# Editing a minibinder against quinol monooxygenase YgiN

The target was quinol monooxygenase YgiN from Alphaproteobacteria.

Target sequence: MFTLTAILRAKPGHEDKVKAALLKVGAFAREQEPDTAGFFVSQSAEDARVFVTHERFADQAAMDRHNQGAGSKGFFAEAGDLLDGPVTVVTGPEIFEK

Starting binder sequence: MSRRRRRRRLRRYLRRALRLARRVREGGGGREAADAVSEALRLLRAAGRDEEAAELAFAYYQFQLKRRDNDDAYDDFVRILRRLLR

Predicted structure:
């Protein structure tokens, strides 16, 4: 598996909109992206504006298809101006799974 | 905000993002670029230019996803910024 982890911060007062937009990306991946093996979203217990995604792909090409796909495009169209600061992104091969 | 003032502010933030793009590619200026892009997106949406906002937001995120060999995403981001400034 190849993975992407992202940390996103919503602008104050826009937490629910960013959350909803992220859940739409997850729904799109579930319904339309068979090569996206997992799409996990968490909201920080310490700061409700902070969201973490962990995304699992069959390979790097599948990750690229997701990142160029309609789900990702829709997120940035809907929520791109609701983010506070840059998005942190880490990608790499999965080295352990339980 | 008036239409003329909105256009003036939009161009200011687009120029700022364009000036910062090379620094971001090199690992600096990330917060400042994110703020400039965020304001440009807000002003584009306020002007009813939602398709252009979507294109900018997507290009900017593709640029942020990457990473080492991201010349195409950088070029796309710069191209969209220049187009919006014409």
């Amino acid at each position: 598996m190849f993975t992407l982890t992202a940390i996103l911060r919503a602008k104050p007062g826009h937490e629910d909109k960013v959350k909803a937009a992220l859940l739409k990306v997850g729904a799109f991946a579930r319904e339309q992206e068979p090569d996206t093996a997992g799409f996990f979203v968490s909201q920080s217990a310490e700061d409700a504006r902070v969201f973490v995604t962990h995304e699992r792909f069959a390979d790097q090409a599948a990750m690229d298809r997701h990142n160029q796909g309609a789900g990702s495009k829709g997120f940035f169209a809907e929520a791109g101006d609701l983010l506070d600061g840059p998005v942190t992104v880490v990608t790499g091969p999965e080295i352990f799974e339980k | 905000m008036s239409r003329r003032r909105r256009r003036r502010r939009l161009r200011r933030y687009l120029r700022r993002a364009l000036r910062l793009a090379r620094r971001v590619r090199e690992g600096g200026g990330g917060r400042e670029a994110a703020d400039a892009v965020s304001e440009a997106l807000r002003l584009l949406r306020a002007a009813g230019r939602d398709e252009e906002a979507a294109e900018l937001a997507f290009a900017y995120y593709q640029f942020q996803l990457k990473r080492r060999d991201n010349d195409d995403a950088y070029d796309d981001f710069v191209r969209i910024l220049r187009r919006l400034l014409r």

Every structure and outcome here reflects a prediction model's view of the interface rather than a laboratory measurement.

1. A34R, in the binder's second helix, was predicted to be severely damaging. Ala34 had rested against the target's loop residues Gly85 and Pro86, whereas the arginine candidate could not be placed reliably on the target. A long, charged side chain probably fitted poorly so close to the loop. The starting design remained the current lead.

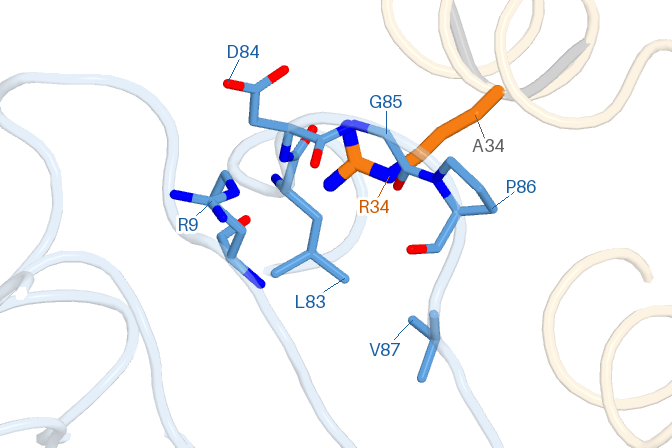
A34R overlaid on the earlier pose, with the old side chain gray, the new one orange and target residues, including Gly85 and Pro86, blue. The close-ups each come from a single predicted structure, whose polar contacts are dashed; the text goes by what most predictions agree on, which may be fewer bonds.

2. With L41N, also in helix 2, the modelled interaction got weaker. Leu41 had lain against target Gly80 and Asp81, but asparagine reached only Asp81. Binder Phe58 gained contacts, while binder Gln62 lost its hydrogen bond to target Gln68. The smaller, polar residue seemingly covered the target helix less well.

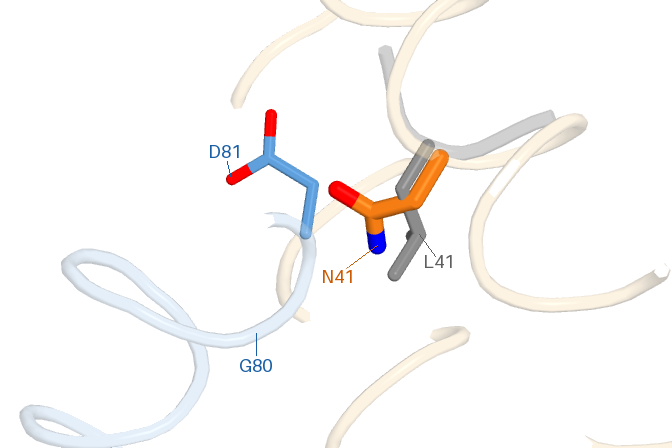
L41N beside target Gly80 and Asp81.

3. Y61D, in helix 3, weakened the modelled interaction greatly. Tyr61 had packed against target Phe76 and Val87, and with aspartate no dependable arrangement emerged. Replacing an aromatic ring with a short, charged group likely left this hydrophobic patch without a suitable partner.

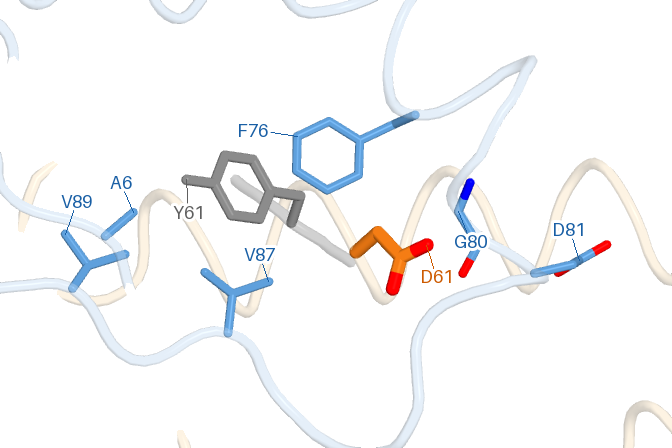
Y61D with target Phe76, Val87 and Val89.

4. The helix 2 edit R45K was predicted to be advantageous. Lysine kept arginine's packing and salt bridge with target Asp81 and added hydrogen bonds to the backbone of target Ala77 and Glu78. These apparently outweighed the packing lost between binder Arg31 and target Gly85, and between binder Tyr61 and target Val87. This candidate became the current lead.

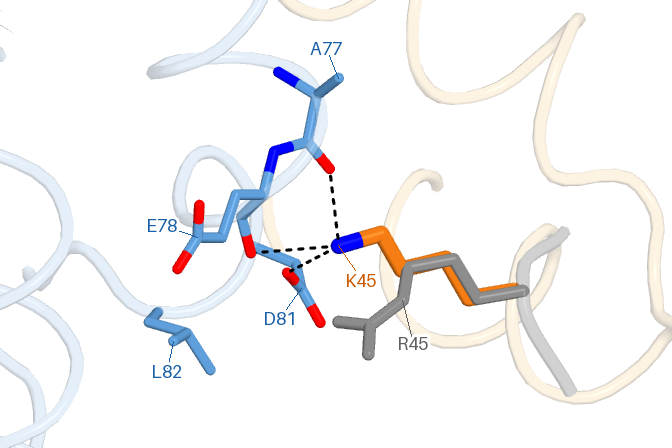
R45K near target Ala77, Glu78 and Asp81.

5. E39K, in helix 2, made the modelled interaction weaker. Glu39 had only grazed target Lys11, and its replacement found no lasting partner. Binder Arg42 now lay near Lys11, suggesting that the charge reversal left too much positive charge in this area.

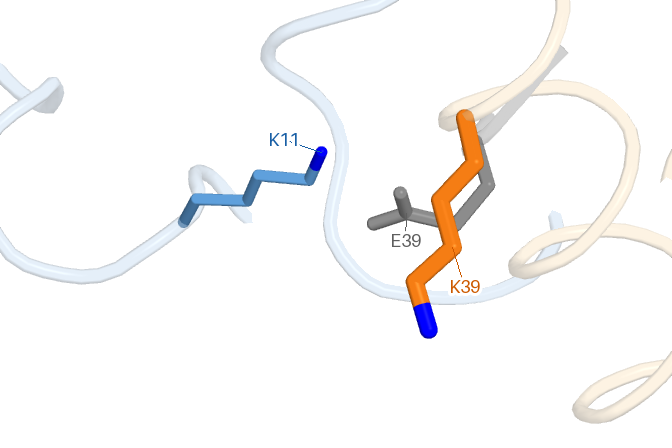
E39K and target Lys11.

6. Together, L41Y, F58S, Q64Y and R67T were predicted to be severely damaging. In the current lead, Leu41 touched target Gly80 and Asp81, Phe58 touched target Asn67, Gln68 and Lys73, and Gln64 hydrogen-bonded to the backbone of target Val87. The binder's loop residue Arg67 had no consistent partner. The candidate had no reliable placement, and no single edit could be blamed.

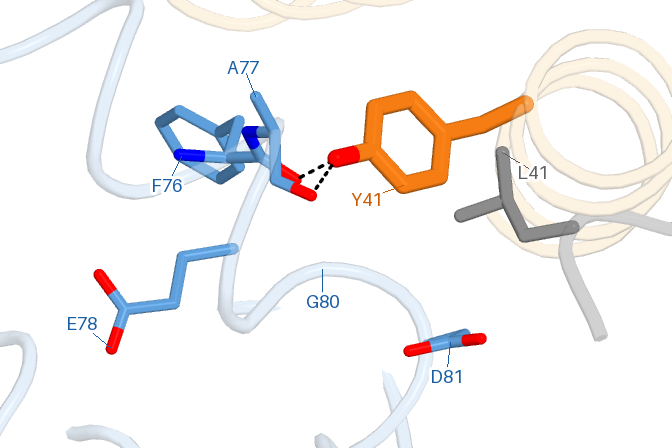
L41Y among target Phe76, Ala77, Gly80 and Asp81.

7. G30S, R31Y, A34N and L41P, all in helix 2, left the modelled interaction far weaker. The original residues had lined the target from Gly80 to Pro86, with binder Arg31 forming a salt bridge to target Asp84. No convincing complex remained. Losing that charge or distorting the helix with proline could have contributed, but the effects were not separable.

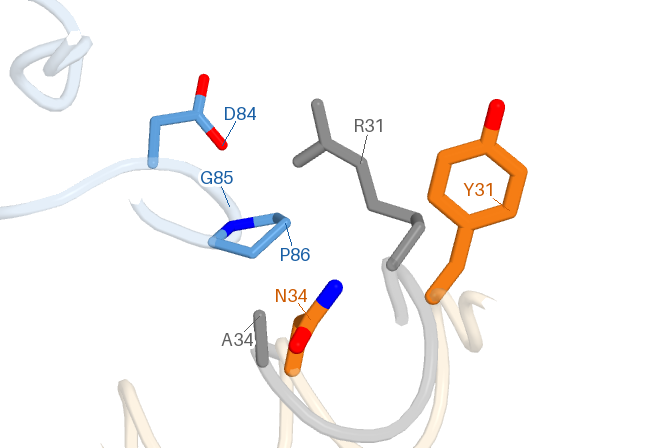
A34N and R31Y beside target Asp84, Gly85 and Pro86.

8. R67N was predicted to be tolerated. Neither side chain at this binder loop position engaged the target consistently, which probably explained the lack of change. The current lead kept Arg67.

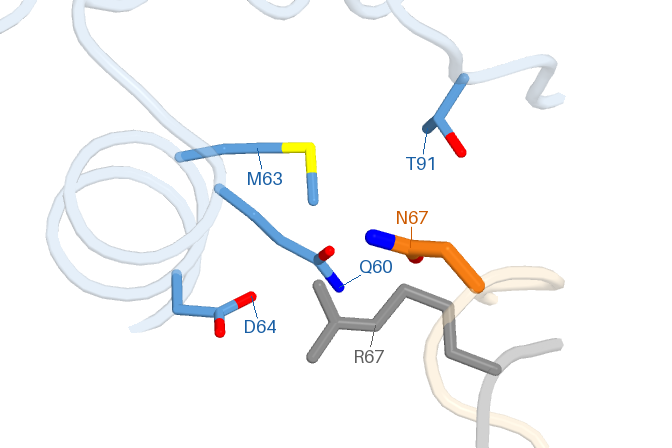
R67N with target Gln60, Met63, Asp64 and Thr91.

9. The modelled interaction got much weaker with A57I, in helix 3. Isoleucine kept alanine's contact with target Phe76 and also reached target Gly80, and binder Tyr61 regained target Val87. However, binder Leu41 lost Gly80, and binder Lys45 lost its hydrogen bond to the backbone of target Glu78. The branched side chain may have crowded helix 2 away from its partners.

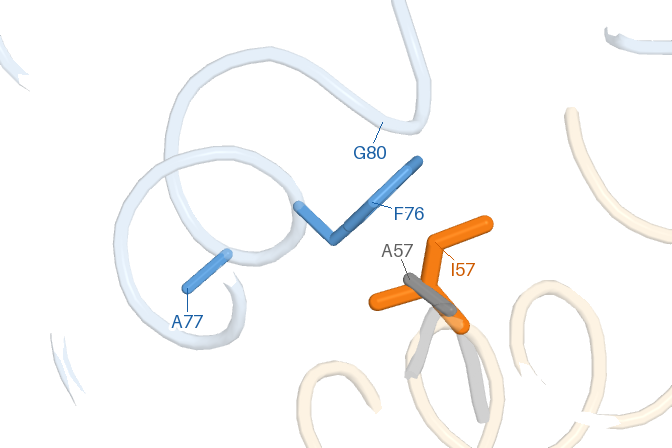
A57I near target Phe76, Ala77 and Gly80.

10. Y61W strengthened the modelled interaction. In the current lead, Tyr61 packed only against target Phe76, whereas tryptophan spanned Phe76, Val87 and Val89. The larger ring system probably covered this hydrophobic patch more fully, consistent with the damage from aspartate at the same position. Y61W was carried forward alongside R45K.

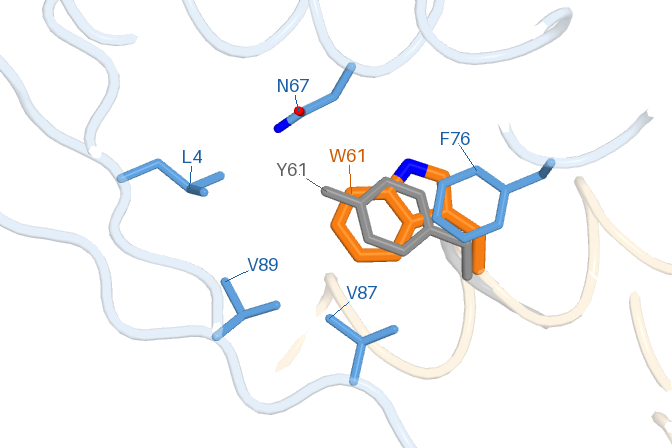
Y61W with target Asn67, Phe76, Val87 and Val89.

11. R22E, in helix 1, left the modelled interaction essentially unchanged. Neither residue had a regular partner on the target, so the charge reversal was presumably too distant to matter. It was not kept.

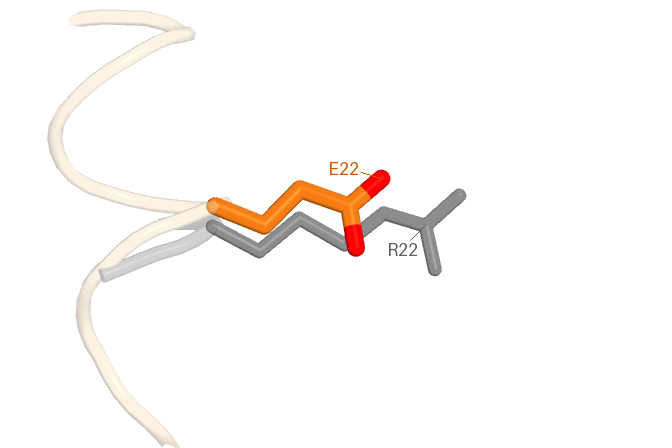
R22E, with no target residue near enough to be drawn.

12. K45M was predicted to be highly damaging. Methionine still lay against target Asp81 but lost the salt bridge to it, along with the hydrogen bonds to the backbone of target Ala77 and Glu78. A new salt bridge between binder Lys66 and target Asp64 did not compensate. Since methionine is similar to lysine in size, the charged tip appeared to be what mattered.

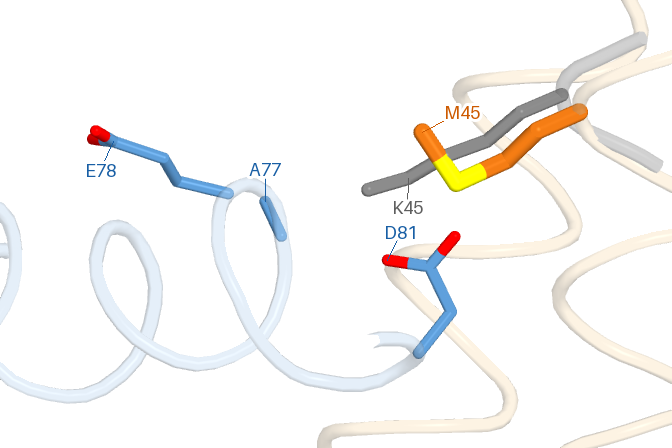
K45M near target Ala77, Glu78 and Asp81.

13. In helix 2, S38A was predicted to be tolerated. Serine's hydrogen bonds to target Lys11 and the backbone of target Asp81 gave way to simple packing against Asp81. New contacts elsewhere, including a salt bridge from binder Glu39 to Lys11, may have offset the loss. The current lead retained Ser38.

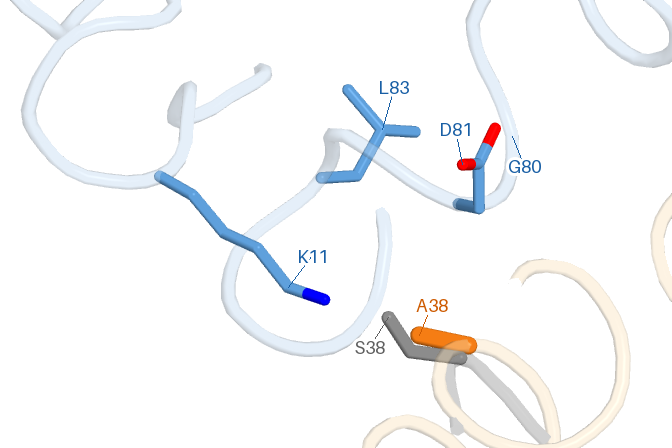
S38A among target Lys11, Gly80, Asp81 and Leu83.

14. A34Y gave a weaker modelled interaction. Tyrosine preserved the contacts with target Gly85 and Pro86, touched target Leu83, and hydrogen-bonded to the backbone of target Gly80 and Leu83. Yet binder Gln64 lost its hydrogen bond to the backbone of target Val87. As with arginine, extra bulk here may have disturbed how the binder sat against the loop.

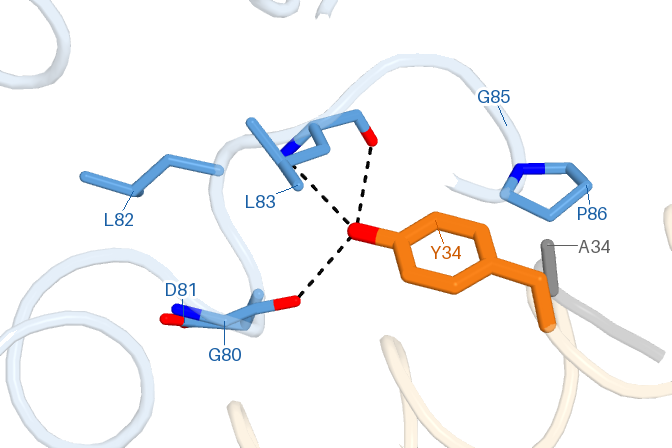
A34Y beside target Gly80, Leu83, Gly85 and Pro86.

15. F58H, in helix 3, made little difference to the modelled interaction. Histidine kept phenylalanine's contact with target Lys73 and exchanged packing against target Gln68 for a hydrogen bond to the backbone of target Asn67. This fairly polar surface seemed to accept either ring. The current lead was unchanged.

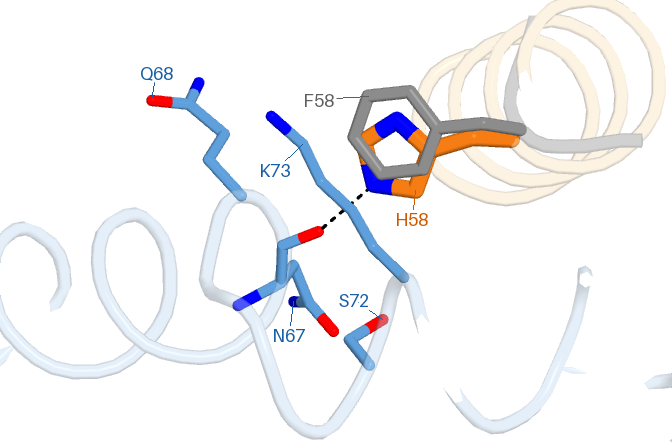
F58H with target Asn67, Gln68, Ser72 and Lys73.

16. The helix 2 edit D35Y was predicted to be tolerated. Asp35 had sat near the similarly charged target Asp84, while tyrosine made no lasting contact. Removing the charge brought no clear gain, suggesting that any repulsion was mild, and the edit was not adopted.

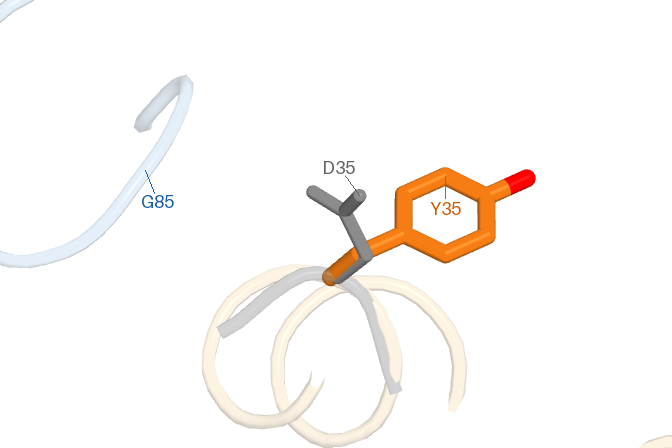
D35Y and target Gly85.

17. The combination of G30E, A54E, F58H and R67G was predicted to be advantageous. Like the residues they replaced, Glu30 brushed target Pro86, Glu54 lay against target Ala77, His58 met target Gln68 and Lys73, and Gly67 had no consistent partner. Elsewhere, binder Arg31 regained target Gly85, and binder Trp61 formed a hydrogen bond to target Asn67. Contacts at the edited positions did not explain the gain, and no single edit could be credited, F58H alone having been neutral. This candidate became the current lead.

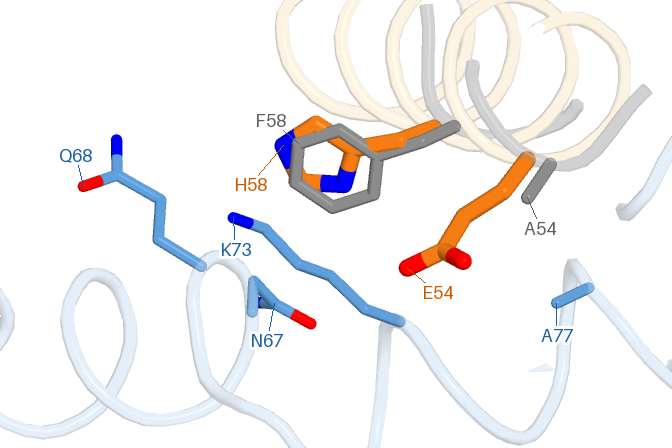
F58H and A54E near target Asn67, Gln68, Lys73 and Ala77.

That last candidate was the best overall, carrying G30E, R45K, A54E, F58H, Y61W and R67G. Its interface was predicted with confidence, and its modelled interaction was far stronger than the starting design's.

Final binder sequence: MSRRRRRRRLRRYLRRALRLARRVREGGGEREAADAVSEALRLLKAAGRDEEAEELAHAYWQFQLKGRDNDDAYDDFVRILRRLLR

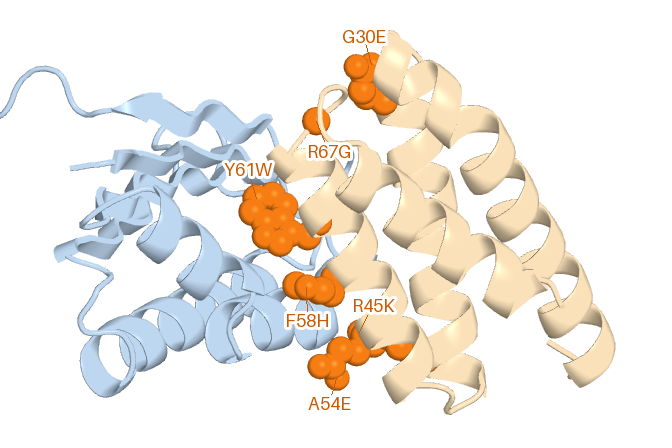
The final complex, with the target pale blue, the binder pale orange and side chains that differ from the start as orange spheres.

Against this target, the predictions favored an interface carried by binder helices 2 and 3. The clearest preferences were for a large aromatic at position 61, with tryptophan covering target Phe76, Val87 and Val89, and a positive charge at position 45, with lysine reaching target Asp81 and the nearby backbone. They also favored small side chains at binder positions 34 and 57, and hydrophobic leucine over asparagine at 41. Binder Arg31, Gln62, Gln64 and Leu65 supplied a salt bridge, backbone hydrogen bonds and packing, although none was edited alone. Positions 22, 35, 38, 58 and 67 accepted the single edits tried.

The predictions argued against adding bulk at binder positions 34 or 57, even when it created new contacts, and against placing an acid at 61, removing the charge at 45 or putting a positive charge at 39, near target Lys11.